The starting design was an 82-residue minibinder with three helices, set against a largely helical surface of an LXG domain-containing protein from Lacticaseibacillus. All structures and binding effects described here were predicted, and none was measured.

Target sequence: MQEQTYIYTINQYIERLLVFETVFKEYAHTCQNIDKGNCYASESLSRLKEYFSKNLIRFNTFVQTVSQLSAPNKYAVFNQHFIEALKEMQSGAIGTLRAIDDENVDHSRFEASVEKQAQARQRISSIFEYIGQPIY

Starting design: MKKLKVIKKILKMKFKRKKEYGFKSEEDRELFQESLEEMIEILSDLVDSGLGPNFGKSDEQRKKFKKLIKKLIKKLKKKLKK

Structure prediction before any mutation:
């Protein structure tokens, strides 16, 4: 893939990622509020899990799409780190969904999974600071 | 916020001529359309789910968030028509 096309493609994928990030952050916040009872009577963990699963499926497809991207040689290491970070975020998102069983939250698992997403997000920020610089 | 600054820097590396001359290729046009459609779908589900990210906030703050997301959806739909 030519450099200009690759950069355009990555920019478009970053736009999508920001929307997914918004959804994942709001899911975690909403889960905590429902668990604490700060919610409308119609709002349950089962219903939240159902809606989030739909967006997790979309994110899984997105990660697969990014994983098939063919980067120019000068961006090959950056591209691999980007894919790895997205997979870490995916794993964390799956973990938060699996931490909800019926109307109960495994808080230890949920918090660990949220932290994994935060670490992946920080990793993404870090690798974008290296774009266009030599990586040894 | 640090993440936002890095991402804004990446976005400045965007293909500059897109707005003025249309898309460089059919593949770029399709990617742009696909990205907008995915973002609109995700944000619409967030609004339609009734699961406001504003739990523990006032009704006014919840209404403001929903209005903001609907405004973003409307902006994205305008870009899709171009």
């Amino acid at each position: 893939m030519q450099e200009q096309t690759y950069i355009y493609t990555i920019n478009q994928y970053i736009e999508r990622l920001l929307v997914f990030e918004t959804v994942f952050k709001e899911y975690a916040h909403t889960c905590q509020n429902i668990d604490k009872g700060n919610c409308y009577a119609s709002e349950s963990l089962s219903r939240l899990k159902e809606y989030f699963s739909k967006n997790l499926i979309r994110f899984n497809t997105f990660v697969q799409t990014v994983s098939q991207l063919s980067a120019p040689n000068k961006y090959a290491v950056f591209n691999q780190h980007f894919i790895e970070a997205l997979k870490e975020m995916q794993s964390g998102a799956i973990g938060t969904l699996r931490a909800i069983d019926d109307e109960n939250v495994d808080h230890s698992r949920f918090e660990a999974s949220v932290e994994k997403q935060a670490q992946a997000r920080q990793r993404i920020s870090s690798i974008f600071e290296y774009i266009g610089q030599p990586i040894y | 916020m640090k993440k936002l600054k890095v991402i804004k820097k990446i976005l400045k590396m965007k293909f500059k001529r897109k707005k003025e001359y249309g898309f460089k290729s059919e593949e770029d046009r399709e990617l742009f359309q696909e990205s907008l459609e995915e973002m609109i779908e995700i944000l619409s589900d967030l609004v339609d789910s009734g699961l406001g990210p504003n739990f523990g906030k006032s009704d006014e703050q919840r209404k403001k968030f929903k209005k903001l997301i609907k405004k973003l959806i409307k902006k994205l739909k305008k870009k899709l028509k171009k």

The binder's second helix ran along the target, with L31 nestled among target Y8, T9, Q12 and Y13, and M39, I42 and L43 gathered around target V19. Binder E41 and D45 formed salt bridges with target R58. The first helix reached target S125 and F128, the loop after the second helix lay over target E26 and T30, and binder R62 met target Y40. Each mutant below was compared with its parent, the best design up to that point.

The first mutant combined P53G and F55G, and its predicted effect was to improve binding. Binder P53 had rested against target E26, and G53 made a backbone hydrogen bond to it instead. Position 55 gave up its contacts with target T30, I34 and E43, while binder S49 gained a backbone hydrogen bond to target R47. Glycine permits backbone angles that other residues resist, so the loop may have settled more comfortably. Both swaps were kept.

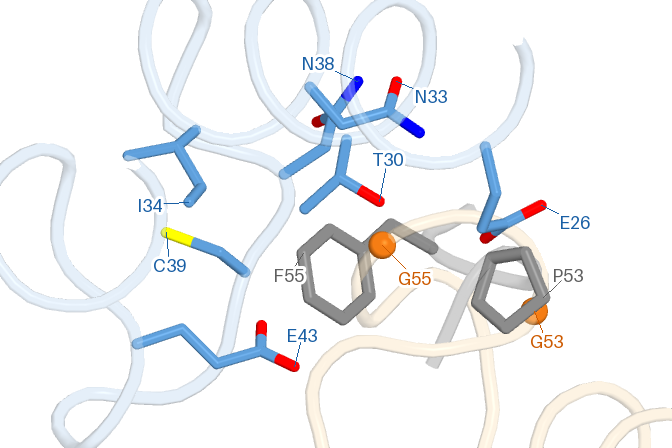
P53G and F55G near target E26, T30, N33 and E43, with old side chains gray, new ones orange and target residues blue. These views use one predicted model apiece and draw its polar contacts as dashes; the text goes by what most predictions agree on, which may be fewer bonds.

With I10Q, R17S, L43W and G53H, the binder was expected to bind less tightly. Binder W43 spread from target V19 to T22 and V23, and H53 kept the backbone bond to target E26. However, Q10 left target F128, as did binder I7, and S17 lost the arginine's hydrogen bond to target Q4. These losses may have outweighed the tryptophan's wider reach, and the parent stayed.

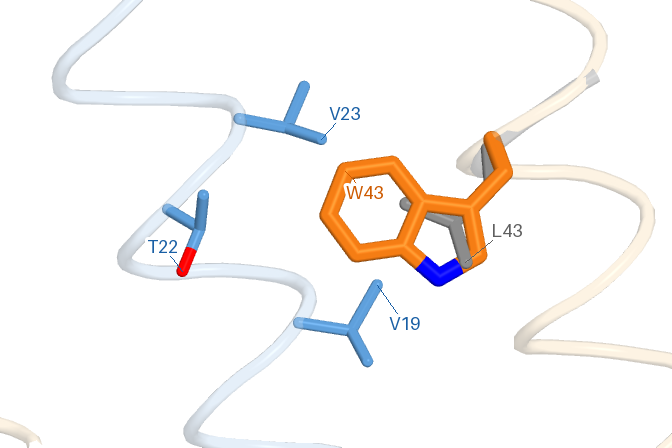
L43W beside target V19, T22 and V23.

Making K14A, R17I, D28Q and M39Q together was predicted to worsen binding. Binder I17 traded the bond to target Q4 for contact with target I7 and Y8, Q28 stayed on Y8, and position 14 remained off the interface. Q39 lost touch with target E15 and put a polar amide against V19, while binder E38 lost its salt bridge to target R16. Either change could have contributed, and the set was dropped.

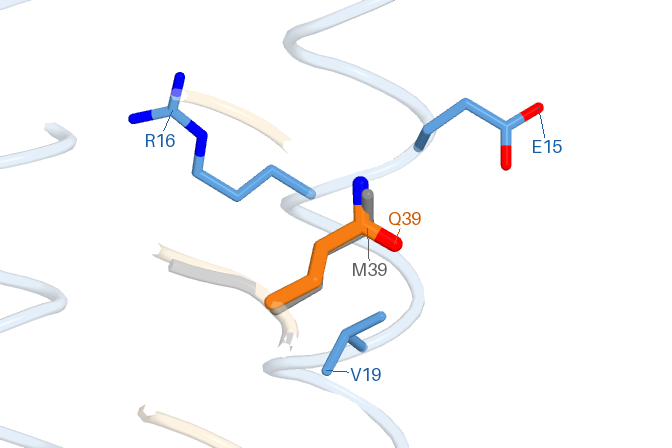
M39Q beside target E15, R16 and V19.

The binder with L31Y and F32I fell far short of the parent in predicted binding. Binder L31 had fitted among target Y8, T9, Q12 and Y13, whereas F32 only grazed that site. The mutant could not be placed reliably, so its contacts are unknown. Tyrosine may have been too large for the leucine's space.

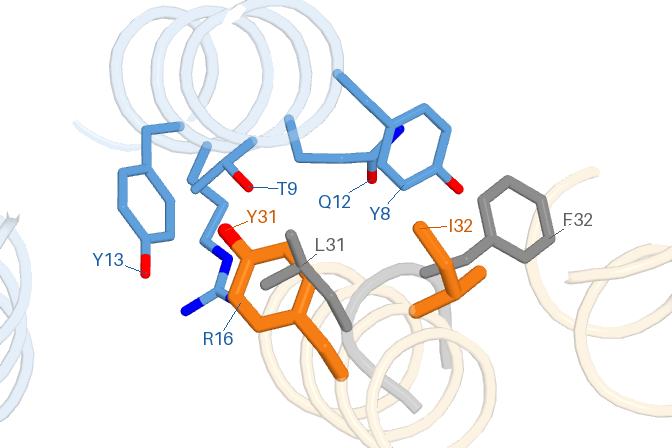
L31Y and F32I laid onto the earlier design's pose, near target Y8, T9, Q12, Y13 and R16.

L11I with L31G was worth a look because it severely impaired predicted binding. Again no dependable arrangement emerged. Binder L11 had only brushed target N11, making position 31 the likelier cause: glycine removes the side chain and also destabilizes helices. Together, the two discarded mutants suggested that this site needs filling at about leucine's size, although neither changed L31 alone.

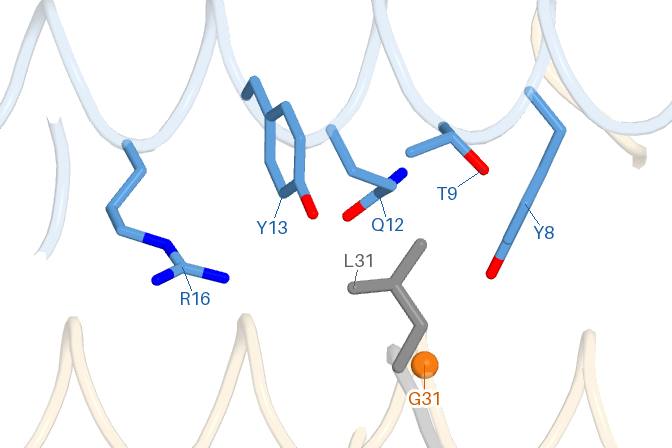
L31G with target Y8, T9, Q12, Y13 and R16.

The predicted effect of I7L, K24Y, M39Q and G56L was weaker binding. Binder L7 lay against target S125 instead of F128, and neither Y24 nor L56 gained a firm contact. This time Q39 kept all of methionine's neighbors, but binder S35 lost its hydrogen bond to target R16. Both mutants carrying M39Q thus disturbed a bond to R16, hinting that methionine suits this partly greasy spot better. The parent was retained.

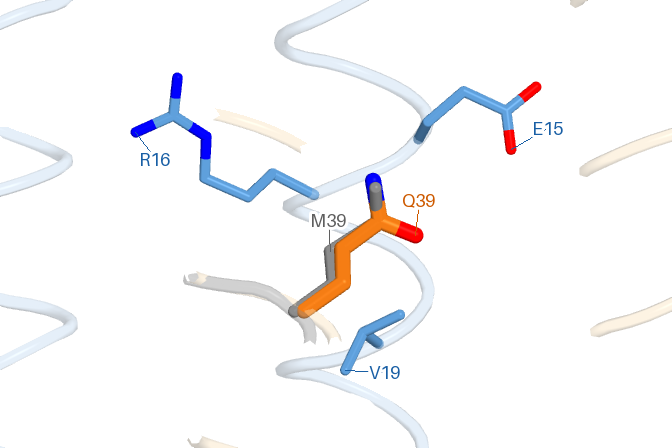
M39Q among target E15, R16 and V19.

What K14I, E34K, L46S and K57G did to modelled binding was reduce it sharply. Binder L46 had covered target V23 and Y27, which the small, polar serine hardly reached. E34K put a positive charge near target R16 and lost even the glutamate's faint contact, while I14 and G57 only skimmed the target. The whole binder shifted, making blame hard to assign, and the swaps were discarded.

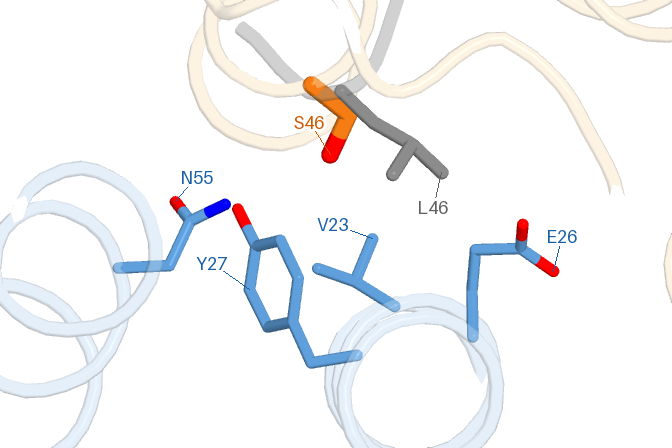
L46S near target V23, E26, Y27 and N55.

With G55S and S58T, the binder was expected to bind about as tightly as before. Binder S55 added a hydrogen bond to target H29, and T58 stayed on the fringe of target Y40. An exposed hydrogen bond often does little more than replace one to water, which may explain the tie. The parent remained.

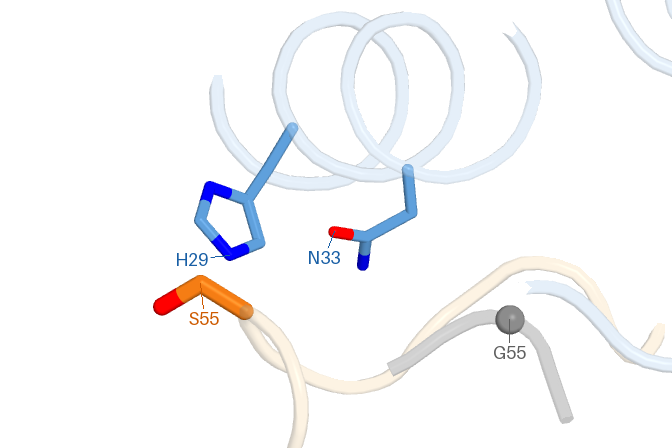
G55S near target H29 and N33, with the old binder laid onto the new pose.

When K3H and R62N were made, the binder was predicted to bind worse. Position 3 was peripheral before and after, though it moved toward target K25. Binder R62 had leaned on target Y40 and formed a salt bridge with E43, and the shorter, neutral asparagine did neither. New contacts from the neighboring loop apparently did not compensate, so neither swap was kept.

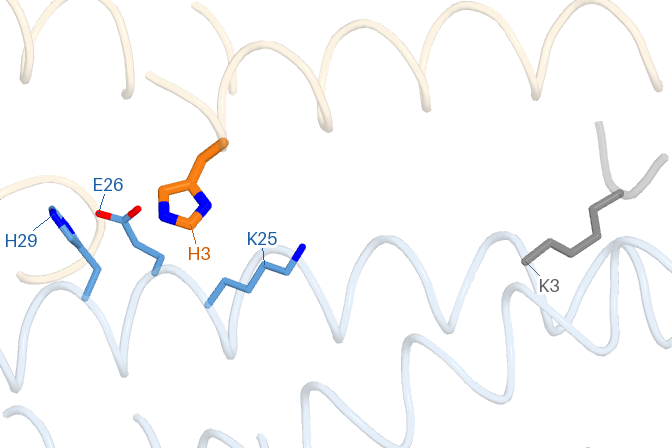
K3H near target K25, E26 and H29, with the old binder laid onto the new pose.

The binder with M13R and L51M outbound the parent in the prediction. Position 13 stayed clear of the target. Binder M51 lost leucine's backbone hydrogen bond to target T30 but still touched T30, E43 and L48, and added Y27 and R47. Binder K18 and D59 also picked up target Y8 and Y40, respectively. The longer, flexible methionine plausibly filled its site better, though an indirect benefit from R13 could not be excluded. This became the parent.

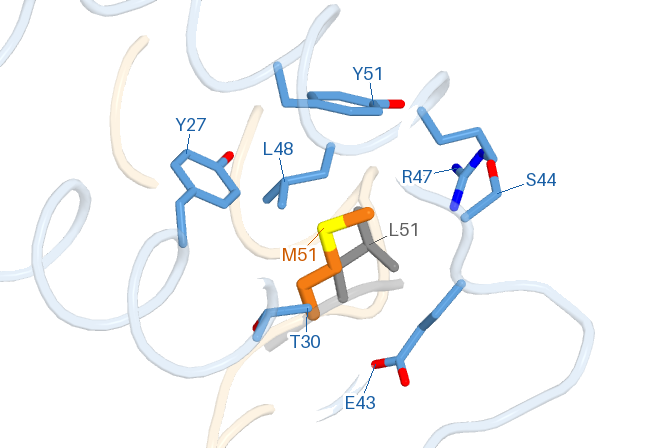
L51M among target Y27, T30, E43, R47 and L48.

The mutant with I42L, D48E, G52A and N54S deserved attention because it improved predicted binding. Binder N54 had hovered near target E26 and H29, whereas S54 settled against H29 and T30, hydrogen bonding to T30 and E43 and making backbone bonds with E26 and N33. L42 kept target V19 and F20 but exchanged V23 for N55. E48 traded a bond to target Y51 for a backbone bond to R47, and A52 remained marginal. Binder E34 also gained a salt bridge to target R16. The serine's network is an attractive explanation, but the swaps were tested, and carried forward, as a group.

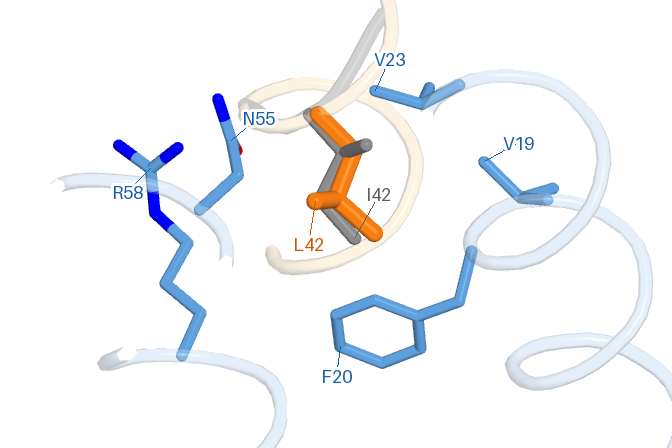
I42L beside target V19, F20, V23, N55 and R58.

I10V with D28Q was predicted to leave binding neither stronger nor weaker. Binder V10 gained contact with target F128, to no evident benefit. Q28 lay against target Y8 and kept the same backbone hydrogen bond as aspartate, suggesting that the charge here mattered little and that D28Q was not what had hurt the earlier mutant containing it. The parent stood.

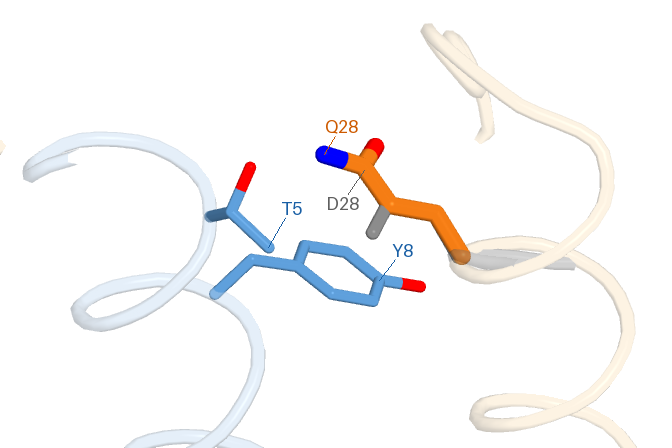
D28Q beside target T5 and Y8.

The computed effect of K24Y and E38L was a large reduction in binding. Binder Y24 gave up lysine's hydrogen bond to target Q4 and moved against Y8. L38 still touched target F20 and lay along R16, but could not replace glutamate's salt bridge, and binder M39 lost R16 as well. Covering an arginine while removing its charge partner is a plausible cost, though K24Y may have shared the blame. Both were dropped.

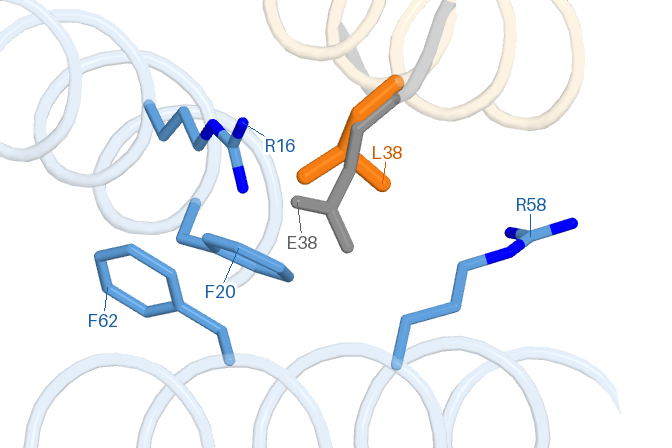
E38L near target R16, F20, R58 and F62.

With S35T and E41D, the binder was expected to bind about equally well. Binder T35 preserved serine's hydrogen bonds to target Q12 and R16, as its hydroxyl would allow. The shorter D41 lost the salt bridge to target R58, perhaps tolerably because binder D45 also paired with that arginine. The parent was unchanged.

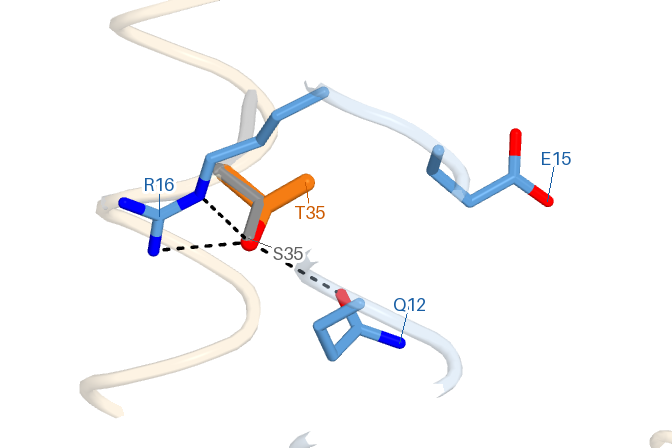
S35T beside target Q12, E15 and R16.

Introducing F23R and E34K was predicted to make binding far worse. Binder R23 lost phenylalanine's light touch on target Y8. K34 abandoned the salt bridge to target R16, and neighboring binder S35 lost its bond to target Q12. E34K had also appeared in a far worse mutant before that bridge formed, so repulsion from R16 would fit both results better than the lost bridge alone. This pair was set aside.

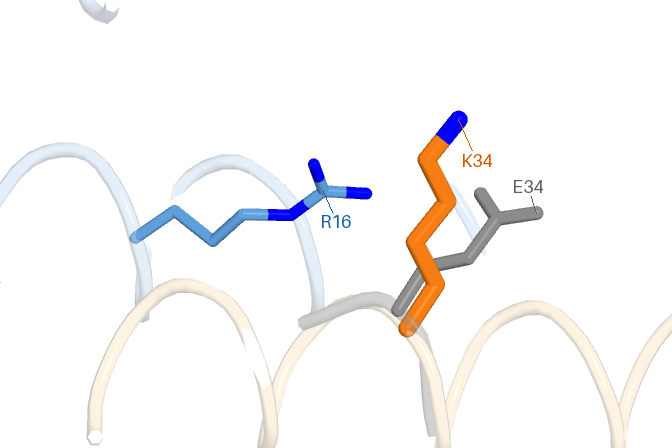
E34K near target R16.

The binder with I7M and R62Q underperformed the parent in predicted binding. Binder M7 no longer held target S125 and F128. Q62 still lay against target Y40 and hydrogen bonded to it, but lacked the salt bridge to E43. Both replacements tried for R62 lost that bridge, and both for I7 lost F128, suggesting that the original residues were useful. Neither swap was kept.

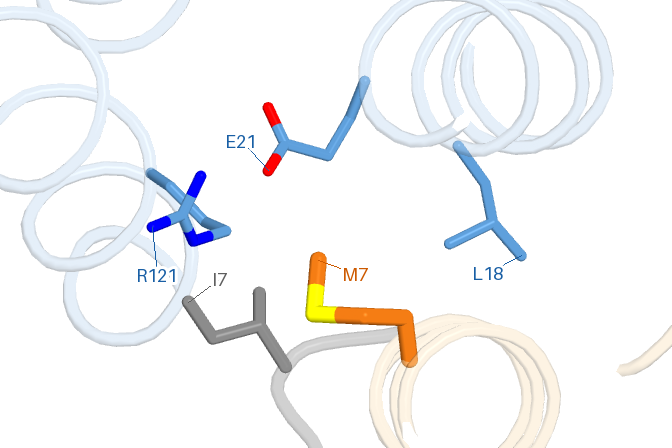
I7M near target L18, E21 and R121, with the old binder laid onto the new pose.

The best design overall carried M13R, I42L, D48E, L51M, G52A, P53G, N54S and F55G. It was predicted to bind far better than the start, with a confidently modelled interface.

Final design: MKKLKVIKKILKRKFKRKKEYGFKSEEDRELFQESLEEMIELLSDLVESGMAGSGGKSDEQRKKFKKLIKKLIKKLKKKLKK

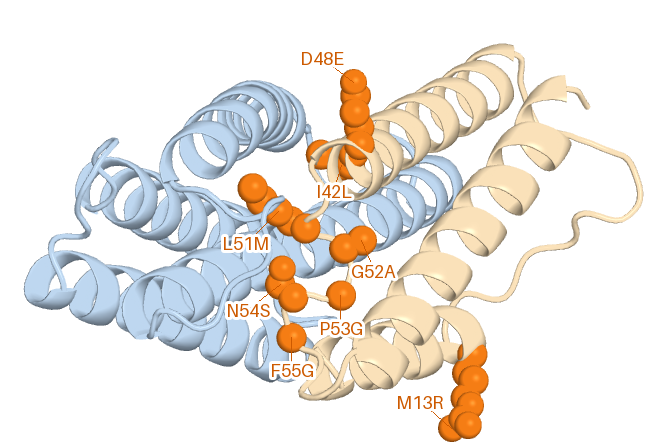
The whole final complex, with the target pale blue, the binder pale orange and side chains that differ from the start as orange spheres.

For this target, the predictions favored a helix anchored by nonpolar side chains: leucine at binder position 31 among target Y8 to Y13, and M39, L42, L43 and L46 along target V19 to Y27. Target R16 was best met by glutamates at binder 34 and 38 and a small hydroxyl side chain at 35, while binder D45 paired with target K54 and R58. In the following loop, the favored combination was methionine at 51 and small residues at 52 to 55, including a hydrogen-bonding serine at 54. At the flanks, the models preferred binder I7 against target F128 and binder R62 against target Y40 and E43.

Binder positions 28 and 41 appeared to tolerate the modest changes tried. The predictions argued against a much larger or smaller residue at 31, lysine at 34, loss of the acid at 38, polar replacements at 39 or 46, and neutral ones at 62. Since every mutant combined swaps, each of these preferences remains an inference.